Minibinder variants against the thiosulfate oxidation carrier complex protein SoxZ

The target is SoxZ from Pseudomonadota, part of the SoxYZ carrier complex of bacterial thiosulfate oxidation. The site comprises mainly two of its β-strands and the loop between them, where hydrophobic side chains lie alongside charged ones.

Target sequence: MFNTRILVPETAKAGESVEIRVMIMHPMDTGFTFTTQGERIPVDIITDFTCTYLDEEVVHIRLAPGLSANPLFSFRLRAERTGTVAFRWVDQHGAVTTDDATLTVT

Starting minibinder, 89 residues: NNYLEFDYSKYYDREEFIDENGNTIIRVIPKDPSLYIDGQLPVLVSIESDGYELKALFFVDKEFKEPFVIEIELSNGSIYTIIIVPKYQ

The predicted pose of the binder on its target:
Amino acid sequence: MFNTRILVPETAKAGESVEIRVMIMHPMDTGFTFTTQGERIPVDIITDFTCTYLDEEVVHIRLAPGLSANPLFSFRLRAERTGTVAFRWVDQHGAVTTDDATLTVT
Amino acid sequence: NNYLEFDYSKYYDREEFIDENGNTIIRVIPKDPSLYIDGQLPVLVSIESDGYELKALFFVDKEFKEPFVIEIELSNGSIYTIIIVPKYQ
């Protein structure tokens, strides 16, 4: 749905704390702005972000109107086993954007 | 040059307390709006608890009129509520 940018290390050692960075290219329209023709721009925000590692949700962020465009998150997770790190953004209309990467643990 | 490691304390004051349900409340109280970056308040939420480490950088438009609420839930069930309080119109 929207373009995303994720930074997930390709590899890590077991037990290593690794940094994950994620951003979604999303306008985060507050519903308080107008076009140059004077039409109101409807509210359009990401309401939920989740990260899942080894089929377990590791973080859930709930957002509200007022955030600026292109929200950026960073968090660390503990590398346990090789598996998928999956990301999910949900907007206020229920539209879902996803991305993922494989973390290889040695 | 790491945006998530930068000290944003000149942009807002931070108060932290535990509510009646045991959830951590972080109030963000903006300071001088003339310091905002391109008209936006940078807010860095930093959580370090029970082996969790999360940093989230939010930019908030200076024209918000109601408290802005962000809720973060960690896999251990901990809930952090960030309340950004409007200061000026």

All structures, and every judgment of whether a mutation strengthens, weakens or maintains binding, are computed rather than measured. Mutations always refer to the binder. Each mutant is made from and compared with the current lead, the best design so far, which is initially the starting sequence.

(1) Phe58Ser + Asp61Ser alters binder strand 4, where Phe58 rests against target Ile61, Leu63 and Phe73, and Asp61 shares a backbone hydrogen bond with target Gly66. The mutant comes out far behind in the prediction. No reliable bound arrangement emerges. Losing a large hydrophobic side chain is a plausible cause, although the two mutations are not separated.

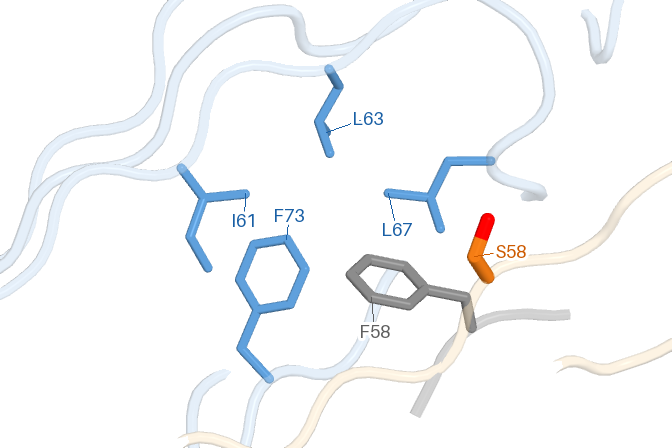
Phe58Ser beside target Ile61, Leu63, Leu67 and Phe73, with the old side chain gray, the new one orange and target residues blue. Throughout, dashed lines are the polar contacts of just the one model drawn; the text follows the consensus of the predictions, so the two can differ.

(2) Glu53Ile + Leu74Ala replaces two residues in marginal contact: Glu53 on strand 4 grazes target Ser17 and Arg76, and Leu74 on strand 5 grazes target Val58. The pair is expected to hurt severely. The binder can no longer be placed with confidence, which such light contacts do not readily explain. The acid near Arg76 may matter, or Leu74 may support the binder's own fold.

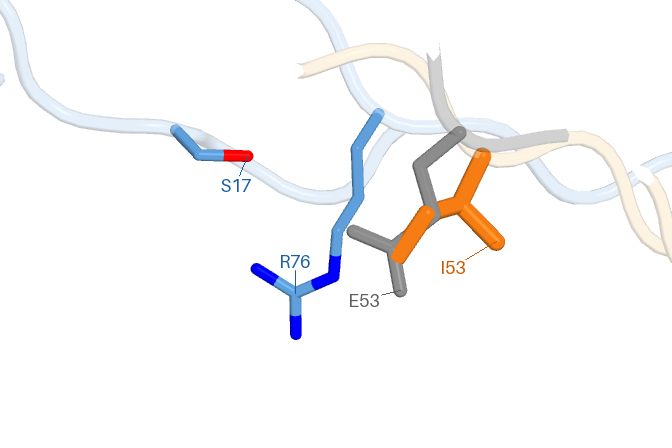
Glu53Ile with target Ser17 and Arg76.

(3) Glu73Lys + Ser75Gly changes strand 5 and the following loop. Glu73 pairs its backbone with target His60 and forms a salt bridge with target Arg62, while Ser75 only brushes target Glu56, Glu57 and Val58. This mutant comes out ahead in the prediction and becomes the current lead. Lys73 keeps the backbone bond without the salt bridge, and Gly75 gains a backbone hydrogen bond to Val58. Binder Ala56 and Ile70 now meet target Phe73 and Leu67, respectively, although binder Phe68 leaves Leu67 and binder Glu5 approaches the like-charged target Glu19. Glycine's flexibility may extend the strand pairing, but the credit belongs to the pair.

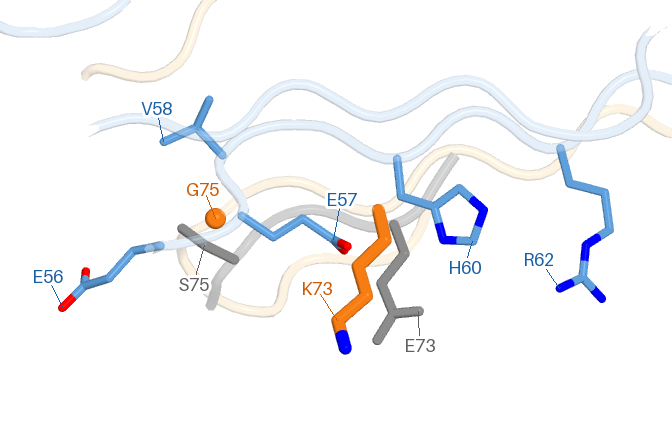
Glu73Lys + Ser75Gly with target Glu56, Glu57, Val58, His60 and Arg62.

(4) Phe64Ala + Glu71Lys trims a loop residue that has no persistent target contact and reverses the charge of a strand 5 residue whose backbone pairs with target Arg62. The prediction puts it behind the current lead. Lys71 retains the pairing, but binder Glu53 loses its salt bridge to target Arg76. A second lysine near Arg62 may be repelled, though the alanine could also contribute.

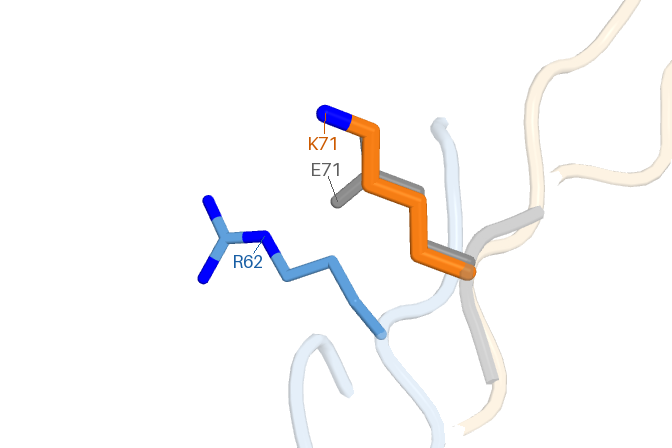
Glu71Lys with target Arg62.

(5) Phe58Tyr adds a hydroxyl to the ring that now lies against target Leu63, Leu67 and Phe73. It is expected to hurt. Tyrosine keeps those partners, and binder Phe68 gains target Ala64 and Leu67. However, binder Leu57 loses its backbone bond to target Leu72, and binder Ile70 leaves Leu67. Accommodating a polar group in this hydrophobic patch probably displaces the neighbouring backbone.

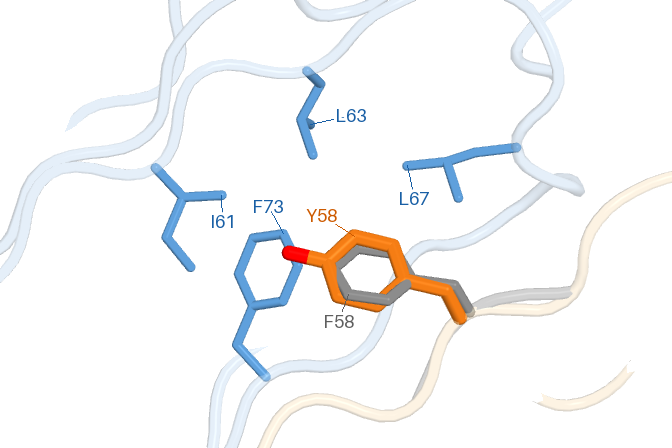
Phe58Tyr with target Ile61, Leu63, Leu67 and Phe73.

(6) Leu57Asn changes the strand 4 residue whose backbone pairs with target Leu72. The mutant falls behind in the prediction. Asn57 only skims Leu72, while binder Leu4 loses target Ser74 and binder Phe58 loses target Leu63. Asparagine favors strand geometry less than leucine does, which may loosen the pairing even though the bond itself involves no side chain.

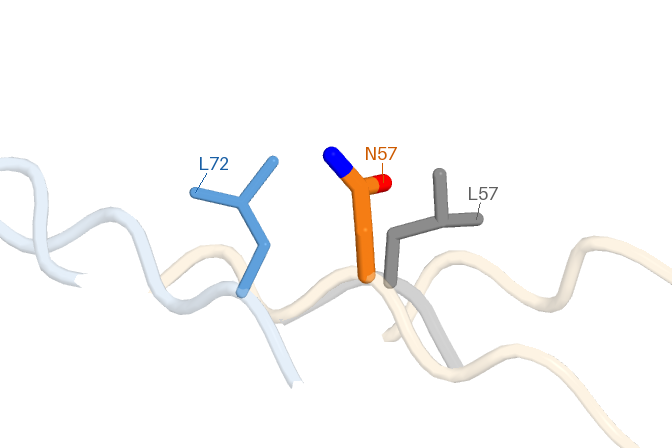
Leu57Asn with target Leu72.

(7) Asp61Pro + Phe68Tyr acts opposite the target loop, where Asp61 bonds to the backbone of target Gly66 and Phe68, on strand 5, touches target Pro65 and Gly66. Predicted binding is essentially unchanged, and neither mutation is kept. Pro61 loses the bond, Tyr68 contacts target Gly66 and Leu67, and binder Phe58 leaves Leu67. A new backbone bond between binder Val69 and target Ala64 may offset the losses.

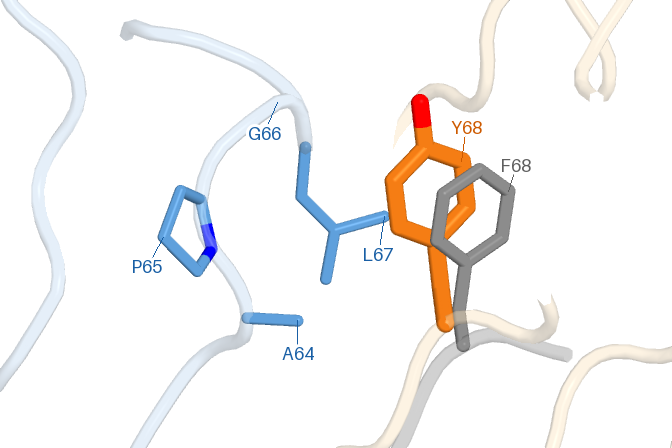
Phe68Tyr with target Ala64, Pro65, Gly66 and Leu67.

(8) Glu71Val + Leu74Phe alters strand 5, where Glu71 pairs with target Arg62 and Leu74 scarcely reaches target Val58. The mutant comes out level in the prediction, so the current lead stands. Val71 preserves the backbone bond, suggesting that an acid is dispensable here. Phe74 picks up target Val59 as binder Leu54 loses it, apparently an even exchange.

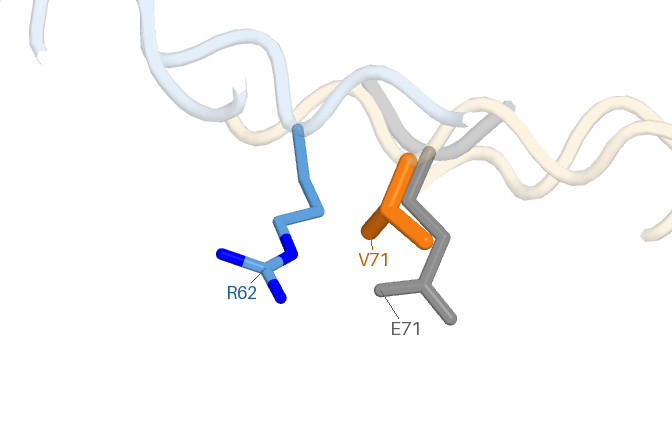
Glu71Val with target Arg62.

(9) Ala56Lys replaces a strand 4 methyl group that sits against target Phe73. It is expected to hurt greatly. No dependable model of the complex results, so new contacts cannot be assigned. A long, charged side chain probably finds neither room nor adequate solvation against the aromatic ring.

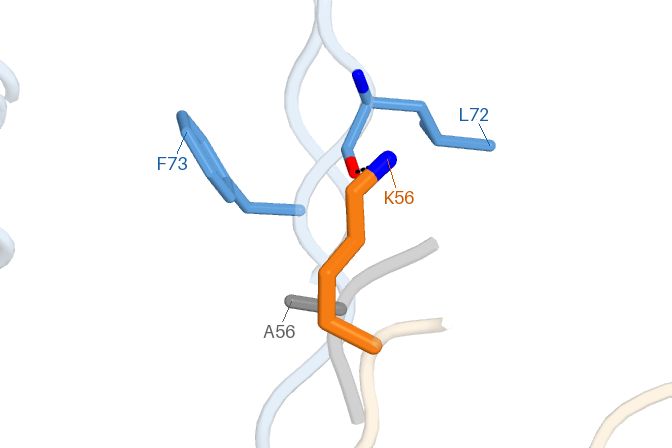
Ala56Lys with target Leu72 and Phe73.

(10) Leu54Val + Phe64Gln shortens a strand 4 residue touching target Val59, Ile61 and Phe75, and replaces a loop residue with no stable target partner. The prediction shows little difference, and the pair is not carried forward. Val54 retains only Phe75, Gln64 reaches target Gly66, and binder Phe68 trades target Pro65 for Ala64 and Leu67. A smaller hydrophobic residue seems tolerable at position 54, although the loop contacts may be compensating.

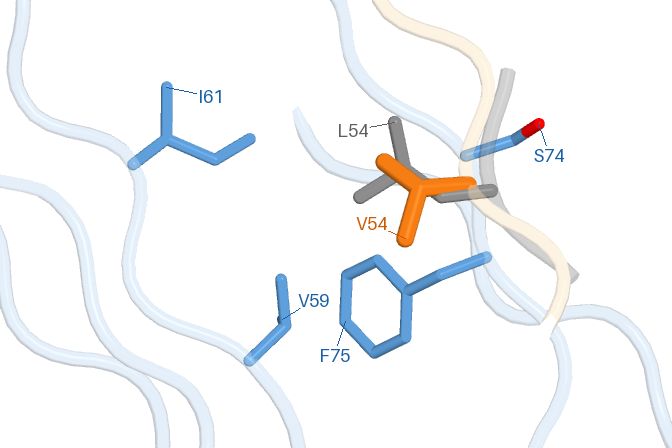
Leu54Val with target Val59, Ile61, Ser74 and Phe75.

(11) Phe58Ile substitutes a branched aliphatic group for the ring contacting target Leu63, Leu67 and Phe73. It comes out behind in the prediction. Ile58 reaches only Leu67, and binder Phe68 loses target Pro65. Hydrophobicity alone appears insufficient, presumably because the patch calls for the reach and flat face of a ring.

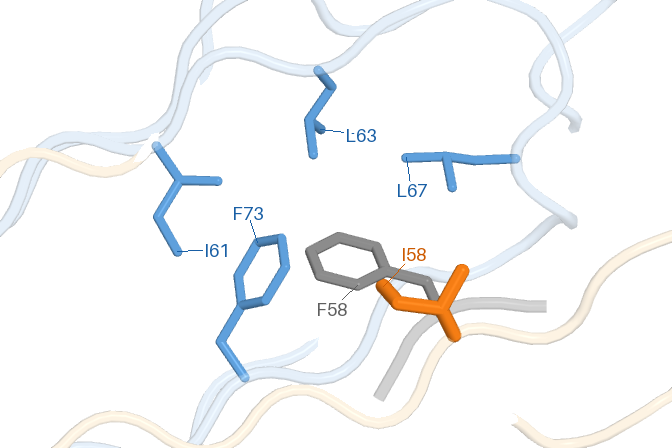
Phe58Ile with target Ile61, Leu63, Leu67 and Phe73.

(12) Gln40Ile + Phe58Tyr changes a strand 3 residue lightly touching target Ser68, together with the ring on target Leu63, Leu67 and Phe73. The combination is expected to hurt substantially. Ile40 has no lasting target contact, and Tyr58 misses Phe73. As in mutant 5, binder Leu57 and Ile70 lose their links to target Leu72 and Leu67. The predicted drop exceeds that of Phe58Tyr alone, suggesting that Gln40Ile adds a cost in this background, perhaps by removing a polar partner for Ser68.

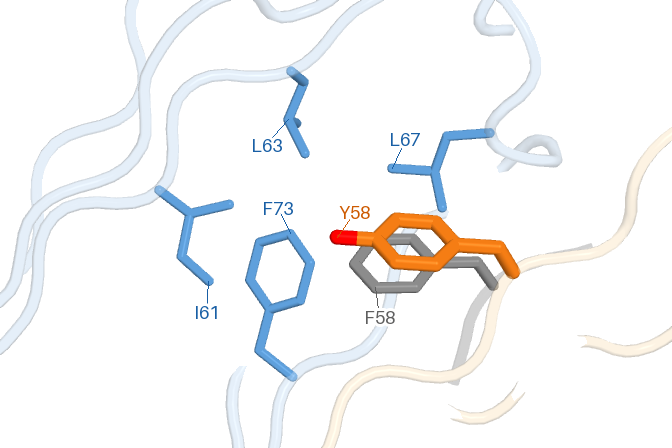
Phe58Tyr in the double mutant, with target Ile61, Leu63, Leu67 and Phe73.

(13) Phe64Trp enlarges the loop aromatic that lacks a consistent target contact. It is expected neither to help nor to hurt, and is not retained. Trp64 also finds no regular partner, so this position probably contributes little packing.

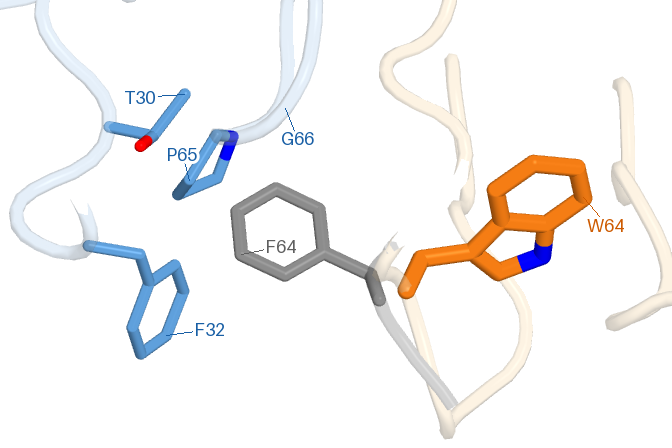
Phe64Trp with target Thr30, Phe32, Pro65 and Gly66.

(14) Leu54Glu + Lys73Phe replaces the leucine on target Val59, Ile61 and Phe75 and the lysine paired with target His60. In the prediction, the mutant lands far behind. Glu54 merely brushes target Arg76 and Leu77, while the new phenylalanine keeps the backbone bond and lies against target His60 and Arg62. Along binder strand 4, Ala56, Leu57 and Phe58 lose their links to target Phe73, Leu72 and Leu63, respectively. A charge facing hydrophobic residues is the likelier cause, though it is not isolated.

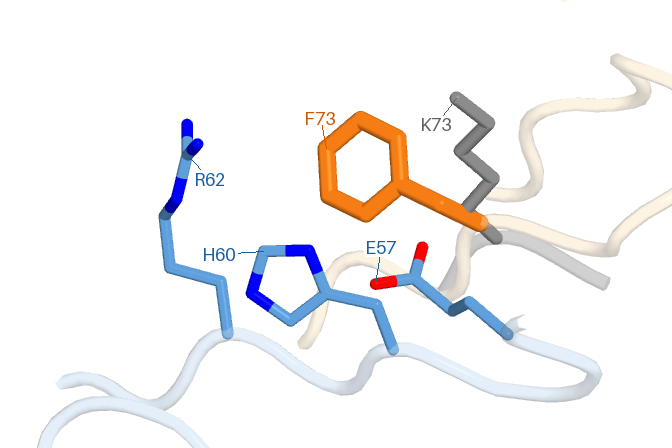
Lys73Phe with target Glu57, His60 and Arg62.

(15) Phe68Ile replaces the strand 5 ring resting on target Pro65 and Gly66. The mutation is expected to help, and this mutant becomes the current lead. Ile68 contacts target Gly66 and Leu67, while binder Phe58 loses target Leu63. Tyr68 has the same partners in mutant 7 without a gain, so contacts alone do not explain the result. A compact, β-branched side chain may better suit the strand and the facing loop.

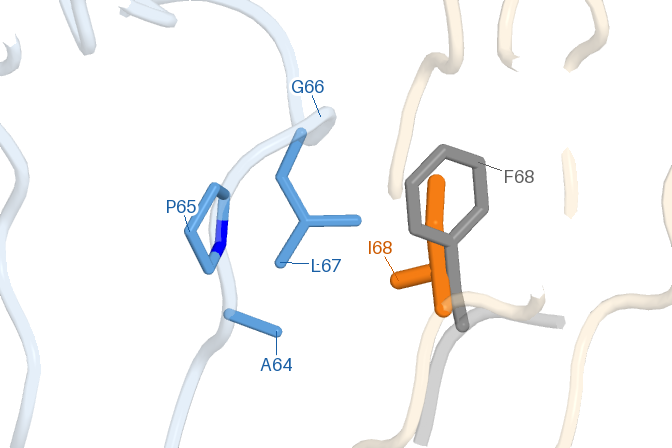
Phe68Ile with target Ala64, Pro65, Gly66 and Leu67.

(16) Leu54Asn + Ile70Asp introduces polar groups where Leu54 meets target Val59, Ile61 and Phe75 and where Ile70, on strand 5, meets target Leu67. The prediction places the mutant far behind. Asn54 keeps Phe75 and hydrogen-bonds to the backbone of target Arg76; Asp70 touches target Leu63 and bonds to the backbone of target Ala64. Binder Glu53 loses its backbone bond, packing and salt bridge with Arg76. The new polar contacts, including a salt bridge from binder Glu5 to target Arg21, apparently cannot replace the lost packing and pairing.

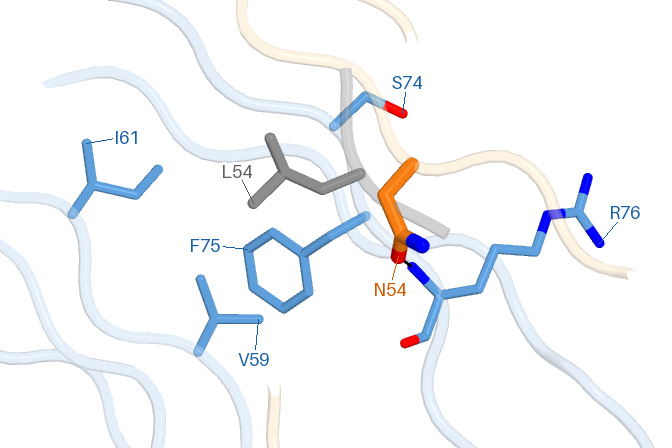
Leu54Asn with target Val59, Ile61, Ser74, Phe75 and Arg76.

(17) Leu4Phe enlarges an N-terminal loop residue lying against target Leu72 and Ser74. It comes out about even in the prediction and is not adopted. Phe4 additionally reaches target Arg21 and Phe73, and binder Gln40 hydrogen-bonds to target Ser68. These additions may be too peripheral to matter.

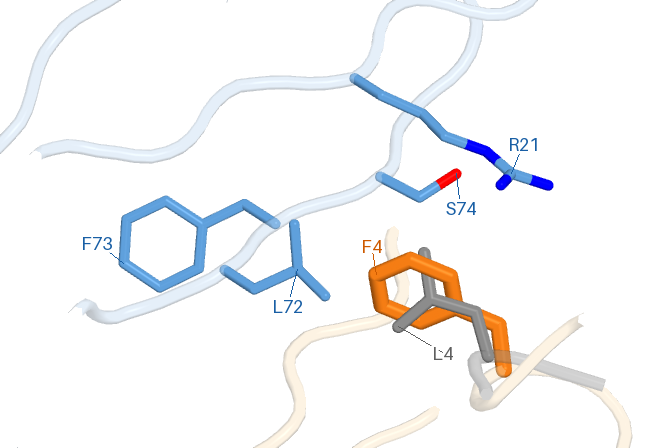
Leu4Phe with target Arg21, Leu72, Phe73 and Ser74.

(18) Lys55Glu + Phe59Pro changes two strand 4 residues whose backbones bond to target Ser74 and Ser68, respectively. Together they are expected to hurt. Those bonds persist, and Ser68 gains packing from binder Pro59 and a hydrogen bond from binder Gln40, while binder Leu4 loses Ser74. The contacts offer no clear explanation; proline may strain the strand, or the charge reversal may be unfavorable.

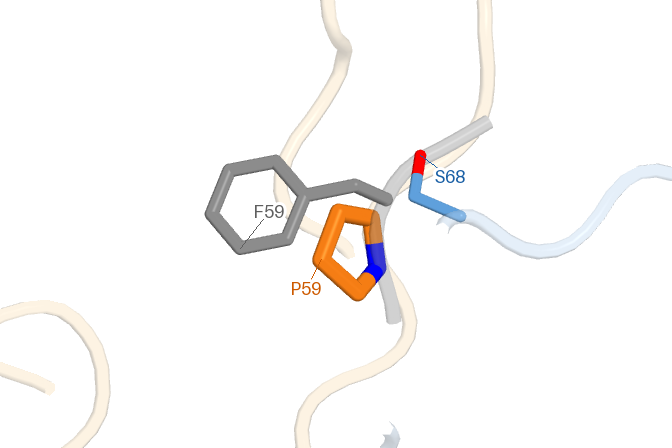
Phe59Pro with target Ser68.

The best design overall is mutant 15, which carries Phe68Ile + Glu73Lys + Ser75Gly. It comes out far ahead of the starting design in the prediction, and its interface is modelled with confidence.

Final sequence: NNYLEFDYSKYYDREEFIDENGNTIIRVIPKDPSLYIDGQLPVLVSIESDGYELKALFFVDKEFKEPIVIEIKLGNGSIYTIIIVPKYQ

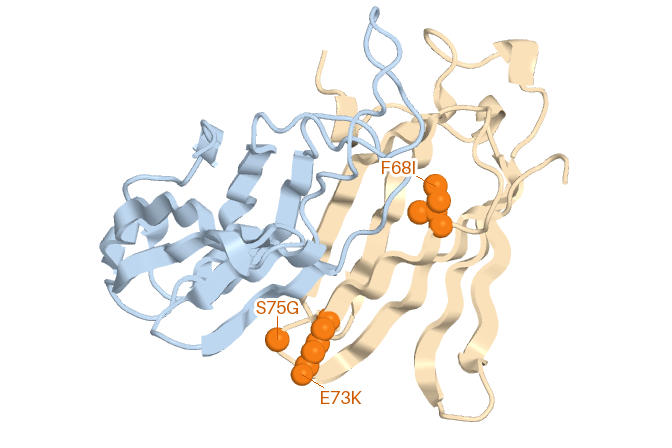
The whole final complex, with the target pale blue, the binder pale orange and side chains that differ from the start as orange spheres.

The predictions favor a binder that pairs its backbone with both target strands. Binder residues 53, 55, 57 and 59 bond to target Arg76, Ser74, Leu72 and the loop residue Ser68, while binder residues 71, 73 and 75 bond to target Arg62, His60 and Val58. Strand-compatible residues suit these stretches, with Glu53 also supplying a salt bridge to Arg76. At the end of strand 5, Lys73 and Gly75 are favored as a pair.

For packing, the predictions favor nonpolar side chains of matched size: leucine, or possibly valine, at binder position 54 against target Phe75; alanine at 56 against target Phe73; phenylalanine at 58 against target Leu67 and Phe73; and isoleucines at 68, 70 and 72 along target Gly66, Leu67 and Ile61, although position 72 is never varied. Extra bulk at binder positions 4 and 64 brings no predicted benefit. The mutations to avoid, judged singly, are Ala56Lys, Leu57Asn, Phe58Tyr and Phe58Ile. Evidence from double mutants also argues, less directly, against polar residues at 54, 58 and 70, isoleucine at 40 and 53, proline at 59, lysine at 71 and alanine at 74.